Q: The target is a carrier domain-containing protein from a Myxococcota bacterium.

Target sequence: MEELLKNIENTVLDVSGYSGDLDYSWDLVAKRIIKSVMLLEIISIIEEEYDIEVTAQHVFDGHFASINSIAGFVNSQKG

Starting nanobody, numbered sequentially along the chain: QVQLVESGGGLVQAGGSLRLSCTASGRTSSIKAVAWFRQAPGKERDRVSAINLKSGRTWYHDSVKGRFTISRDNAKNTVYLQMNSLKPEDTAVYYCAAGERKAILLDSAFIYWGQGTQVTVSS

Predicted structure:
């Protein structure tokens, strides 16, 4: 699971170019670490890396709000 | 069923550049991702860079960001690693690896391996 968190962090940083302090519990959009359009790219990468399908409802439910929530969601989708 | 052949390694002075090539043959239509790994003596083999062959999305290890560039030529079944501003710490055997999944962040996704090419950076 530590590897999963690190991979998600790397994905967020690569998409955003963000270089400041980053807490895995922070809301990425609310903290302005990413713009909402960047979230779509992050979702696409996660779908490919972990072979999962992300629906609009998953995003609405807050599963992509933070690095921690993304990791929890990815783990919940393991077949 | 898939063969990978690396080329372009050699000896270079610190600050210099090399371009590695990895050419795939066989059942290449099944390959969806390619990565470069490197292994220095006494060290574990580490992923240096990777590319998703369909989307073109890339990944770089922090130690090489800004100095190395991975690219592809799908028509030639070839992936390149342009290595600039080389340091003695980059000395290693570099391996091309390929996978049948689109994953580029997971070392376990890479199942086909070349024989490696030596890169030596002198100080």
């Amino acid at each position: 699971m530590e590897e999963l968190l690190k991979n998600i962090e790397n994905t967020v940083l690569d998409v955003s170019g963000y270089s400041g302090d980053l807490d895995y519990s922070w809301d990425l959009v609310a903290k302005r670490i990413i713009k909402s359009v960047m979230l779509l790219e992050i979702i696409s990468i996660i779908e490919e890396e972990y072979d999962i399908e992300v629906t609009a409802q998953h995003v609405f439910d807050g599963h992509f709000a933070s690095i921690n929530s993304i990791a929890g969601f990815v783990n919940s989708q393991k077949g | 069923q898939v063969q990978l052949v690396e080329s372009g390694g050699g000896l270079v002075q610190a600050g210099g550049s090399l371009r590695l090539s990895c050419t795939a043959s066989g059942r290449t239509s099944s390959i969806k991702a390619v990565a470069w790994f490197r292994q220095a003596p006494g060290k574990e083999r580490d992923r240096v860079s990777a590319i998703n062959l369909k989307s073109g999305r890339t990944w770089y290890h922090d130690s090489v960001k800004g100095r190395f560039t991975i690219s592809r030529d799908n028509a030639k079944n070839t992936v390149y690693l342009q290595m600039n501003s080389l340091k003695p710490e980059d000395t290693a055997v570099y391996y091309c690896a390929a996978g049948e999944r689109k994953a580029i962040l997971l070392d376990s996704a890479f199942i086909y391996w070349g024989q490696g090419t030596q890169v030596t950076v002198s100080s």

A: Every structure and outcome here reflects how a prediction model sees the interface, and none is a laboratory measurement.

Q: The first candidate is W59T, in the binder's CDR2. What does the tryptophan touch, and what happens when it is replaced?

A: W59 only grazes target N10 and D14. Predicted affinity decreases with threonine, so the starting design remains the current lead. The variant has no reliable placement on the target. The large ring may support the interface more than its light contacts suggest.

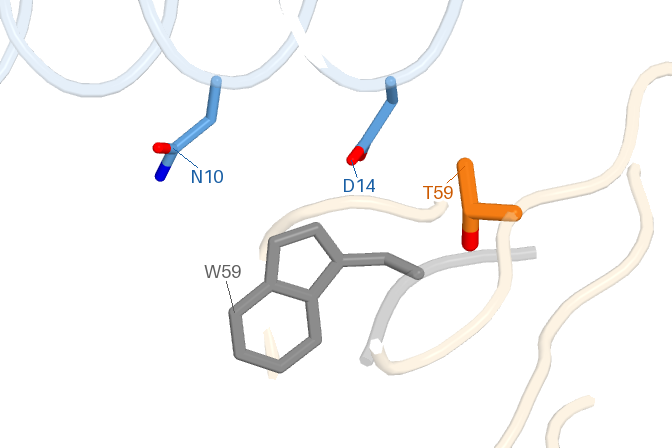
W59T beside target N10 and D14, with the old side chain in gray, the new one in orange and target residues in blue. Only one of the repeated predictions is pictured each time, with dashes for its possible hydrogen bonds; the discussion ignores those that don't recur across predictions.

Q: What about I104L, in CDR3?

A: Binder I104 makes a backbone hydrogen bond to target E49. The mutation decreases predicted affinity and leaves the binding pose uncertain. Leucine has the same backbone groups, so that bond alone doesn't explain the result.

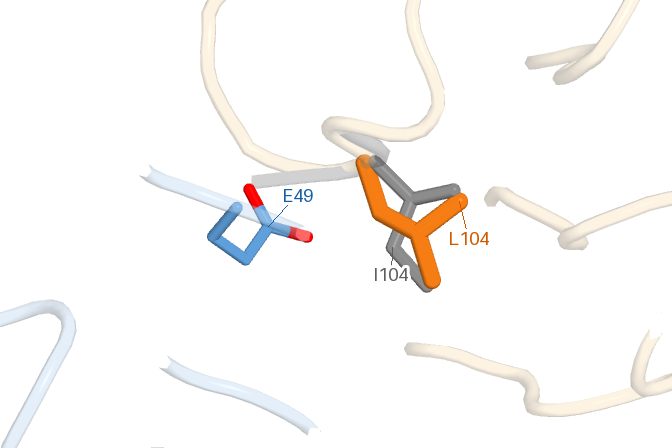
I104L laid onto the earlier design's pose, with target E49.

Q: How does I111A fare, further along that loop?

A: I111 has no consistent contact with the target. With alanine, predicted affinity decreases, and no clear binding arrangement emerges. The contacts offer no explanation, though isoleucine might help hold CDR3 in shape.

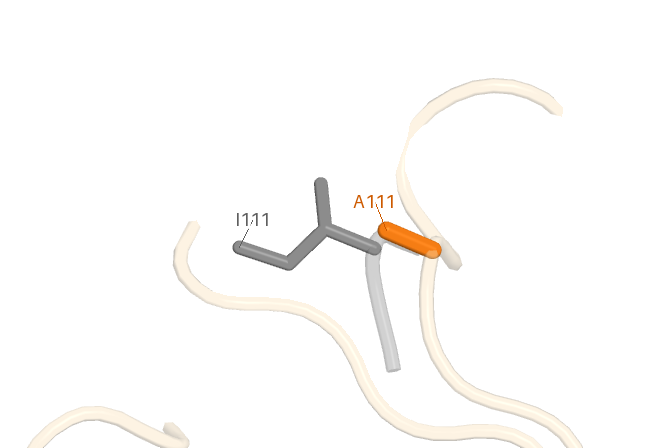
I111A in the binder, with no target residue near enough to be drawn.

Q: What does L105I do?

A: L105, in CDR3, rests against target N7 and E49 and forms a backbone hydrogen bond to E49. Predicted affinity decreases for this candidate, whose position on the target is unresolved. Both residues are hydrophobic, so branching nearer the backbone may be what fits poorly.

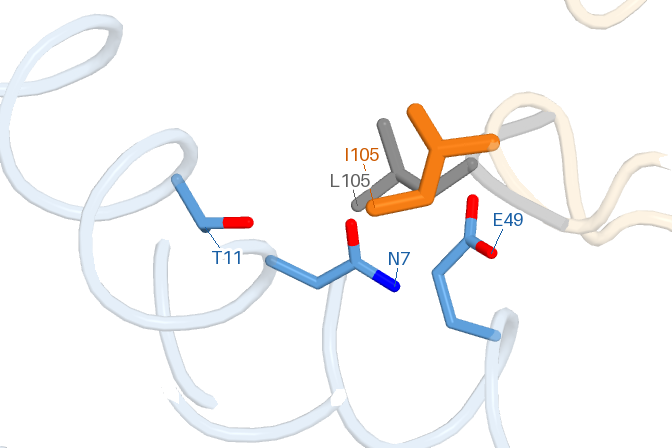
L105I laid onto the earlier design's pose, with target N7, T11 and E49.

Q: And its neighbour, L106H?

A: Binder L106 lies against target Y50. Histidine brings a decrease in predicted affinity, with no dependable pose to inspect. A polar ring is probably a poor substitute for leucine's hydrophobic contact with the tyrosine.

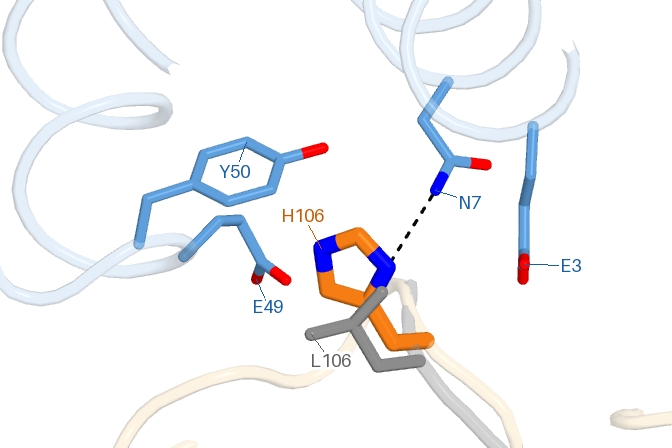
L106H with target E3, N7, E49 and Y50.

Q: Back at position 105, what comes of L105F?

A: This again replaces the leucine touching target N7 and E49. Predicted affinity decreases, and the starting design is still the current lead. The new contacts can't be assigned, but a rigid aromatic ring may be too bulky here.

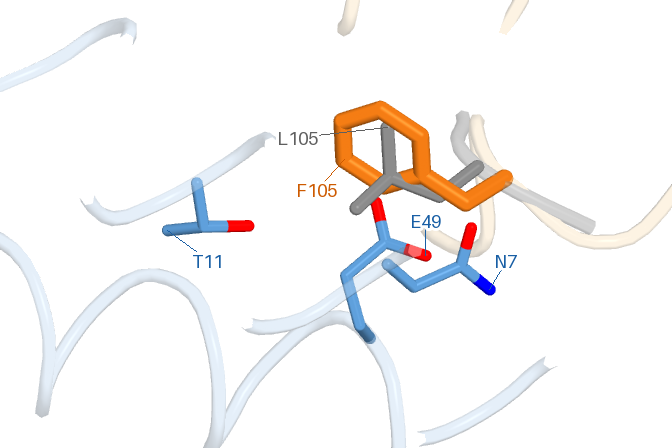
L105F laid onto the earlier design's pose, with target N7, T11 and E49.

Q: What happens with L105N?

A: The same leucine, against target N7 and E49, becomes a polar amide of similar size. Predicted affinity increases greatly, and this candidate becomes the current lead, so L105N is carried forward.

The binder shifts on the target. N105 now sits against target N10 and makes a backbone hydrogen bond to it. Binder R57 gains a salt bridge to target D14, binder W59 settles against D14 too, and binder R101 forms a salt bridge with target E3. In exchange, target E49 loses its contact with binder A103 and its backbone-mediated hydrogen bonds with binder R101 and I104. A compact amide plausibly suits this polar helical surface better than a hydrophobic group, and the gain may come from the whole rearrangement.

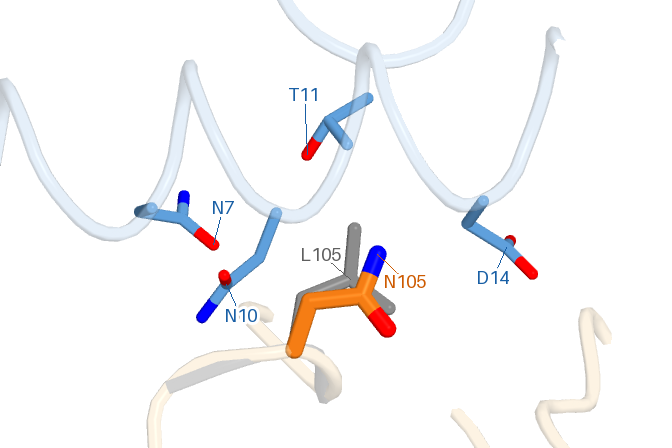
L105N with target N7, N10, T11 and D14, the earlier binder laid onto the variant's pose.

Q: On that background, what is the effect of S108N?

A: In the current lead, S108 of CDR3 hydrogen-bonds to target E3. There is a large decrease in predicted affinity, and the model cannot place the variant with confidence. Asparagine can also donate a hydrogen bond, but its longer reach may not match the geometry of the serine hydroxyl.

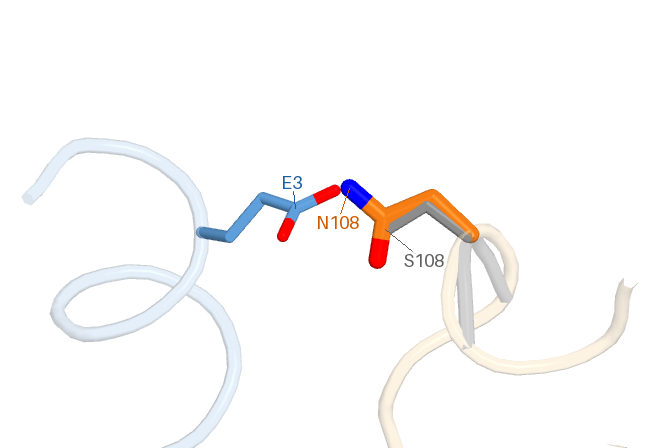
S108N laid onto the earlier design's pose, with target E3.

Q: How about S55K, in CDR2?

A: Binder S55 sits against target E48. Predicted affinity decreases sharply with lysine. No trustworthy pose results, although a positive charge beside glutamate looks attractive. The spot may lack room for such a long side chain.

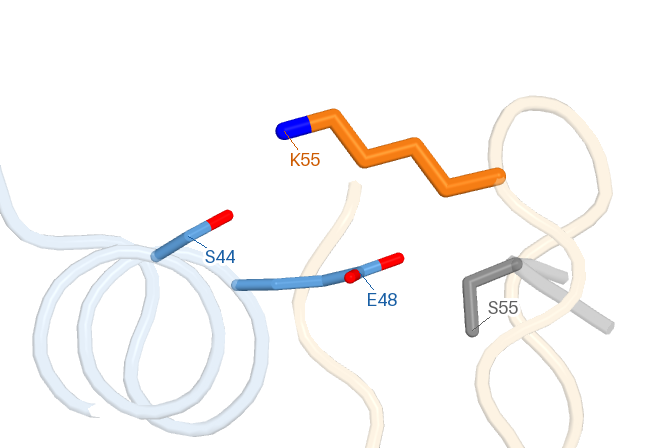
S55K with target S44 and E48.

Q: What does A103Y change?

A: A103, in CDR3, now makes only glancing contact with target N7 and E49. Tyrosine greatly decreases predicted affinity, and its contacts are uncertain. Its ring may exceed the space between the loop and the target.

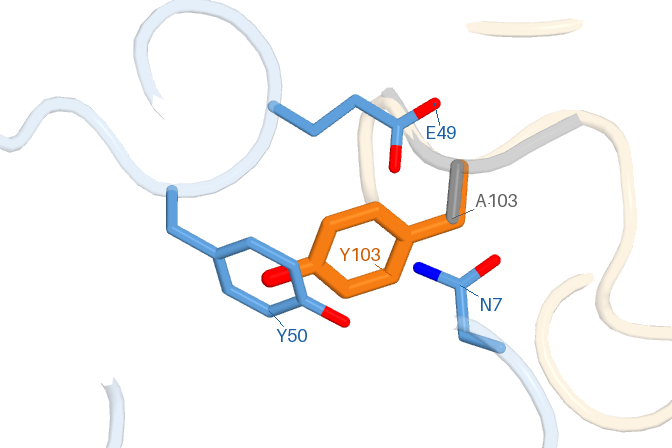
A103Y laid onto the earlier design's pose, with target N7, E49 and Y50.

Q: And R57F?

A: R57, in CDR2, forms salt bridges with target D14 and E49 while leaning on I45. Predicted affinity decreases steeply, with no settled pose. Phenylalanine could in principle keep a hydrophobic contact, but it cannot pair with either carboxylate, which is the likely cost.

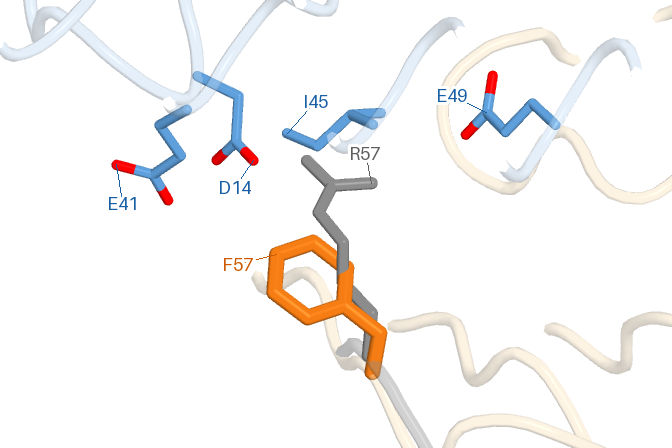
R57F laid onto the earlier design's pose, with target D14, E41, I45 and E49.

Q: What happens with A103I?

A: This replaces the alanine that just brushes target N7 and E49. Predicted affinity increases, and the current lead now carries both A103I and L105N. I103 packs against target E49 and Y50. Given the tyrosine result, a medium-sized aliphatic group seems to fill a gap that alanine leaves open and a large ring overfills.

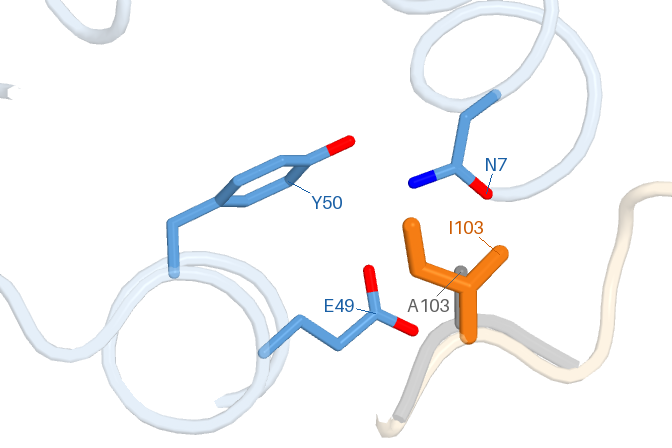
A103I with target N7, E49 and Y50.

Q: How does S108A compare with that design?

A: The mutation removes the hydroxyl from the serine that hydrogen-bonds to target E3. Predicted affinity decreases by a wide margin, and the complex is poorly defined. Since both alanine and asparagine fare badly, the position appears to need small size and a hydroxyl together.

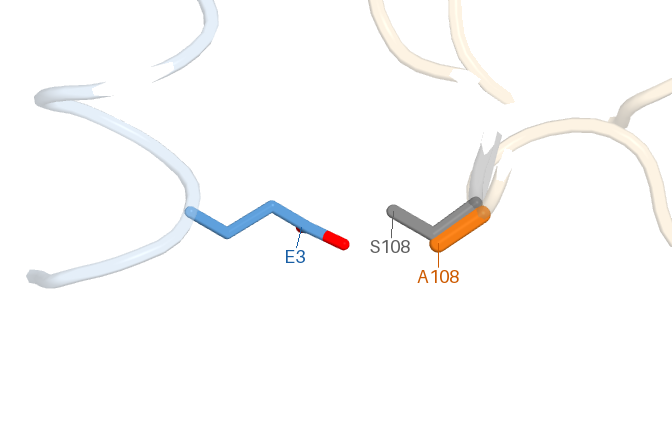
S108A laid onto the earlier design's pose, with target E3.

Q: What about I104Y?

A: In the current lead, binder I104 scarcely reaches target E49. A large decrease in predicted affinity follows, without a convincing pose. So faint a contact doesn't account for it. Leucine is also unfavorable here in the starting design, so isoleucine's shape may help organize CDR3.

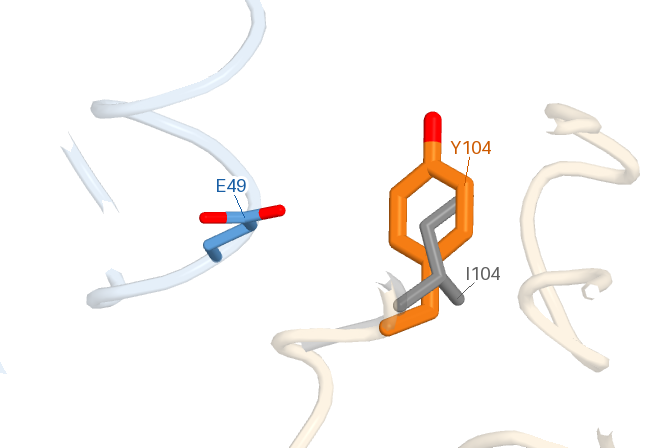
I104Y laid onto the earlier design's pose, with target E49.

Q: What is the result for R101S?

A: R101, in CDR3, has a salt bridge with target E3. Predicted affinity decreases. Serine makes no lasting contact with the target, presumably because it has neither the length nor the charge to pair with that glutamate.

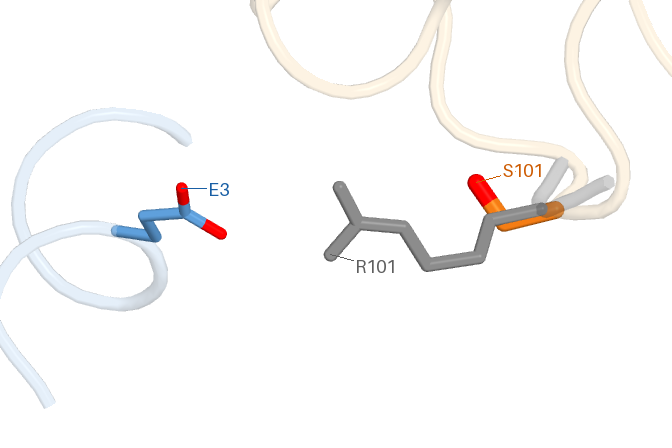
R101S with target E3.

Q: How does N52I turn out?

A: N52, in CDR2, hydrogen-bonds to target E48. For this candidate, predicted affinity decreases strongly. Isoleucine still touches E48, but its side chain cannot make the hydrogen bond. Binder W59 also loses its packing against target D14, and binder K102 loses both its salt bridge to target E48 and its contact with E49. The asparagine may therefore help align the wider interface.

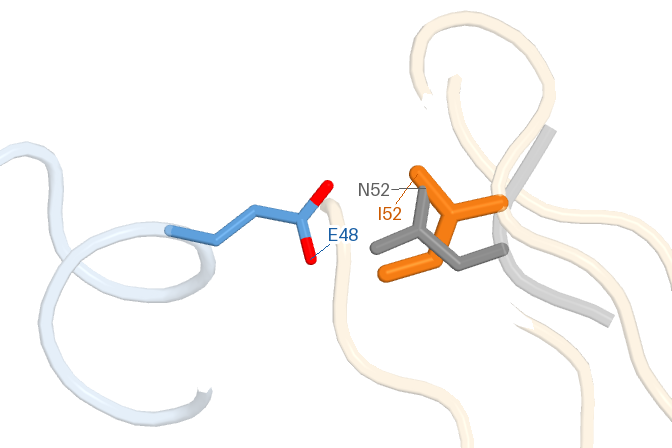
N52I with target E48.

Q: And N105Y?

A: In the current lead, binder N105 lies against target N10, makes a backbone hydrogen bond to it and also hydrogen-bonds to target T11. Tyrosine causes a large decrease in predicted affinity, with no reliable docking arrangement. Alongside leucine, isoleucine and phenylalanine, this suggests that the site prefers a compact polar group, and that a hydroxyl on a big ring is no substitute.

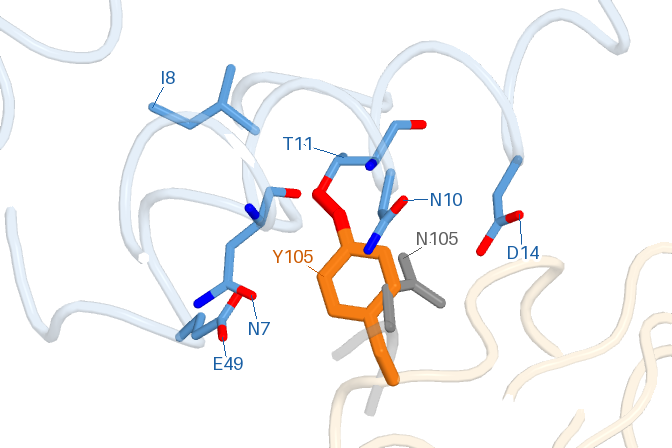
N105Y with target N7, I8, N10, T11, D14 and E49.

Q: Which design is best overall?

A: It is the nanobody carrying A103I and L105N: QVQLVESGGGLVQAGGSLRLSCTASGRTSSIKAVAWFRQAPGKERDRVSAINLKSGRTWYHDSVKGRFTISRDNAKNTVYLQMNSLKPEDTAVYYCAAGERKIINLDSAFIYWGQGTQVTVSS

Its predicted affinity increases greatly over the starting design, though the modelled interface is only moderately confident.

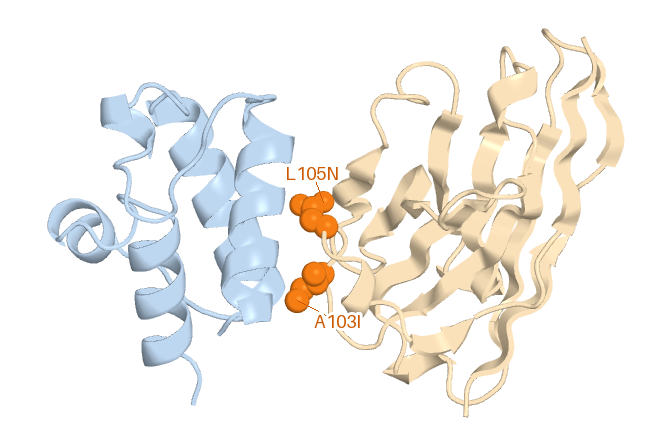
The whole final complex, with the target in pale blue, the binder in pale orange and the side chains that differ from the start as orange spheres.

Q: What does this target want from a binder?

A: The predictions favor well-placed positive charges and hydrogen-bond donors against an acidic, mostly helical surface. Binder R57 pairs with target D14 and E49, binder R101 with target E3, and binder K102 with target E48 and D51, although no mutation tests K102 directly. Short polar side chains are preferred at three binder positions: N52 facing target E48, N105 facing target N10 and T11, and S108 facing target E3.

Hydrophobic packing completes the modelled interface, with binder I103 against target E49 and Y50, binder W59 against target D14, and binder L106 against target E3 and K6. The predictions also favor keeping binder I104 and I111 despite their minimal contact. The mutations at 59, 106 and 111 speak only to the starting pose.

They disfavor aromatic rings at binder positions 103 to 105, removing the arginines at 57 and 101, and replacing the short polar residues at 52, 105 and 108. Lysine at 55 is also one to avoid, which suggests that positive charge helps only where the side chain fits.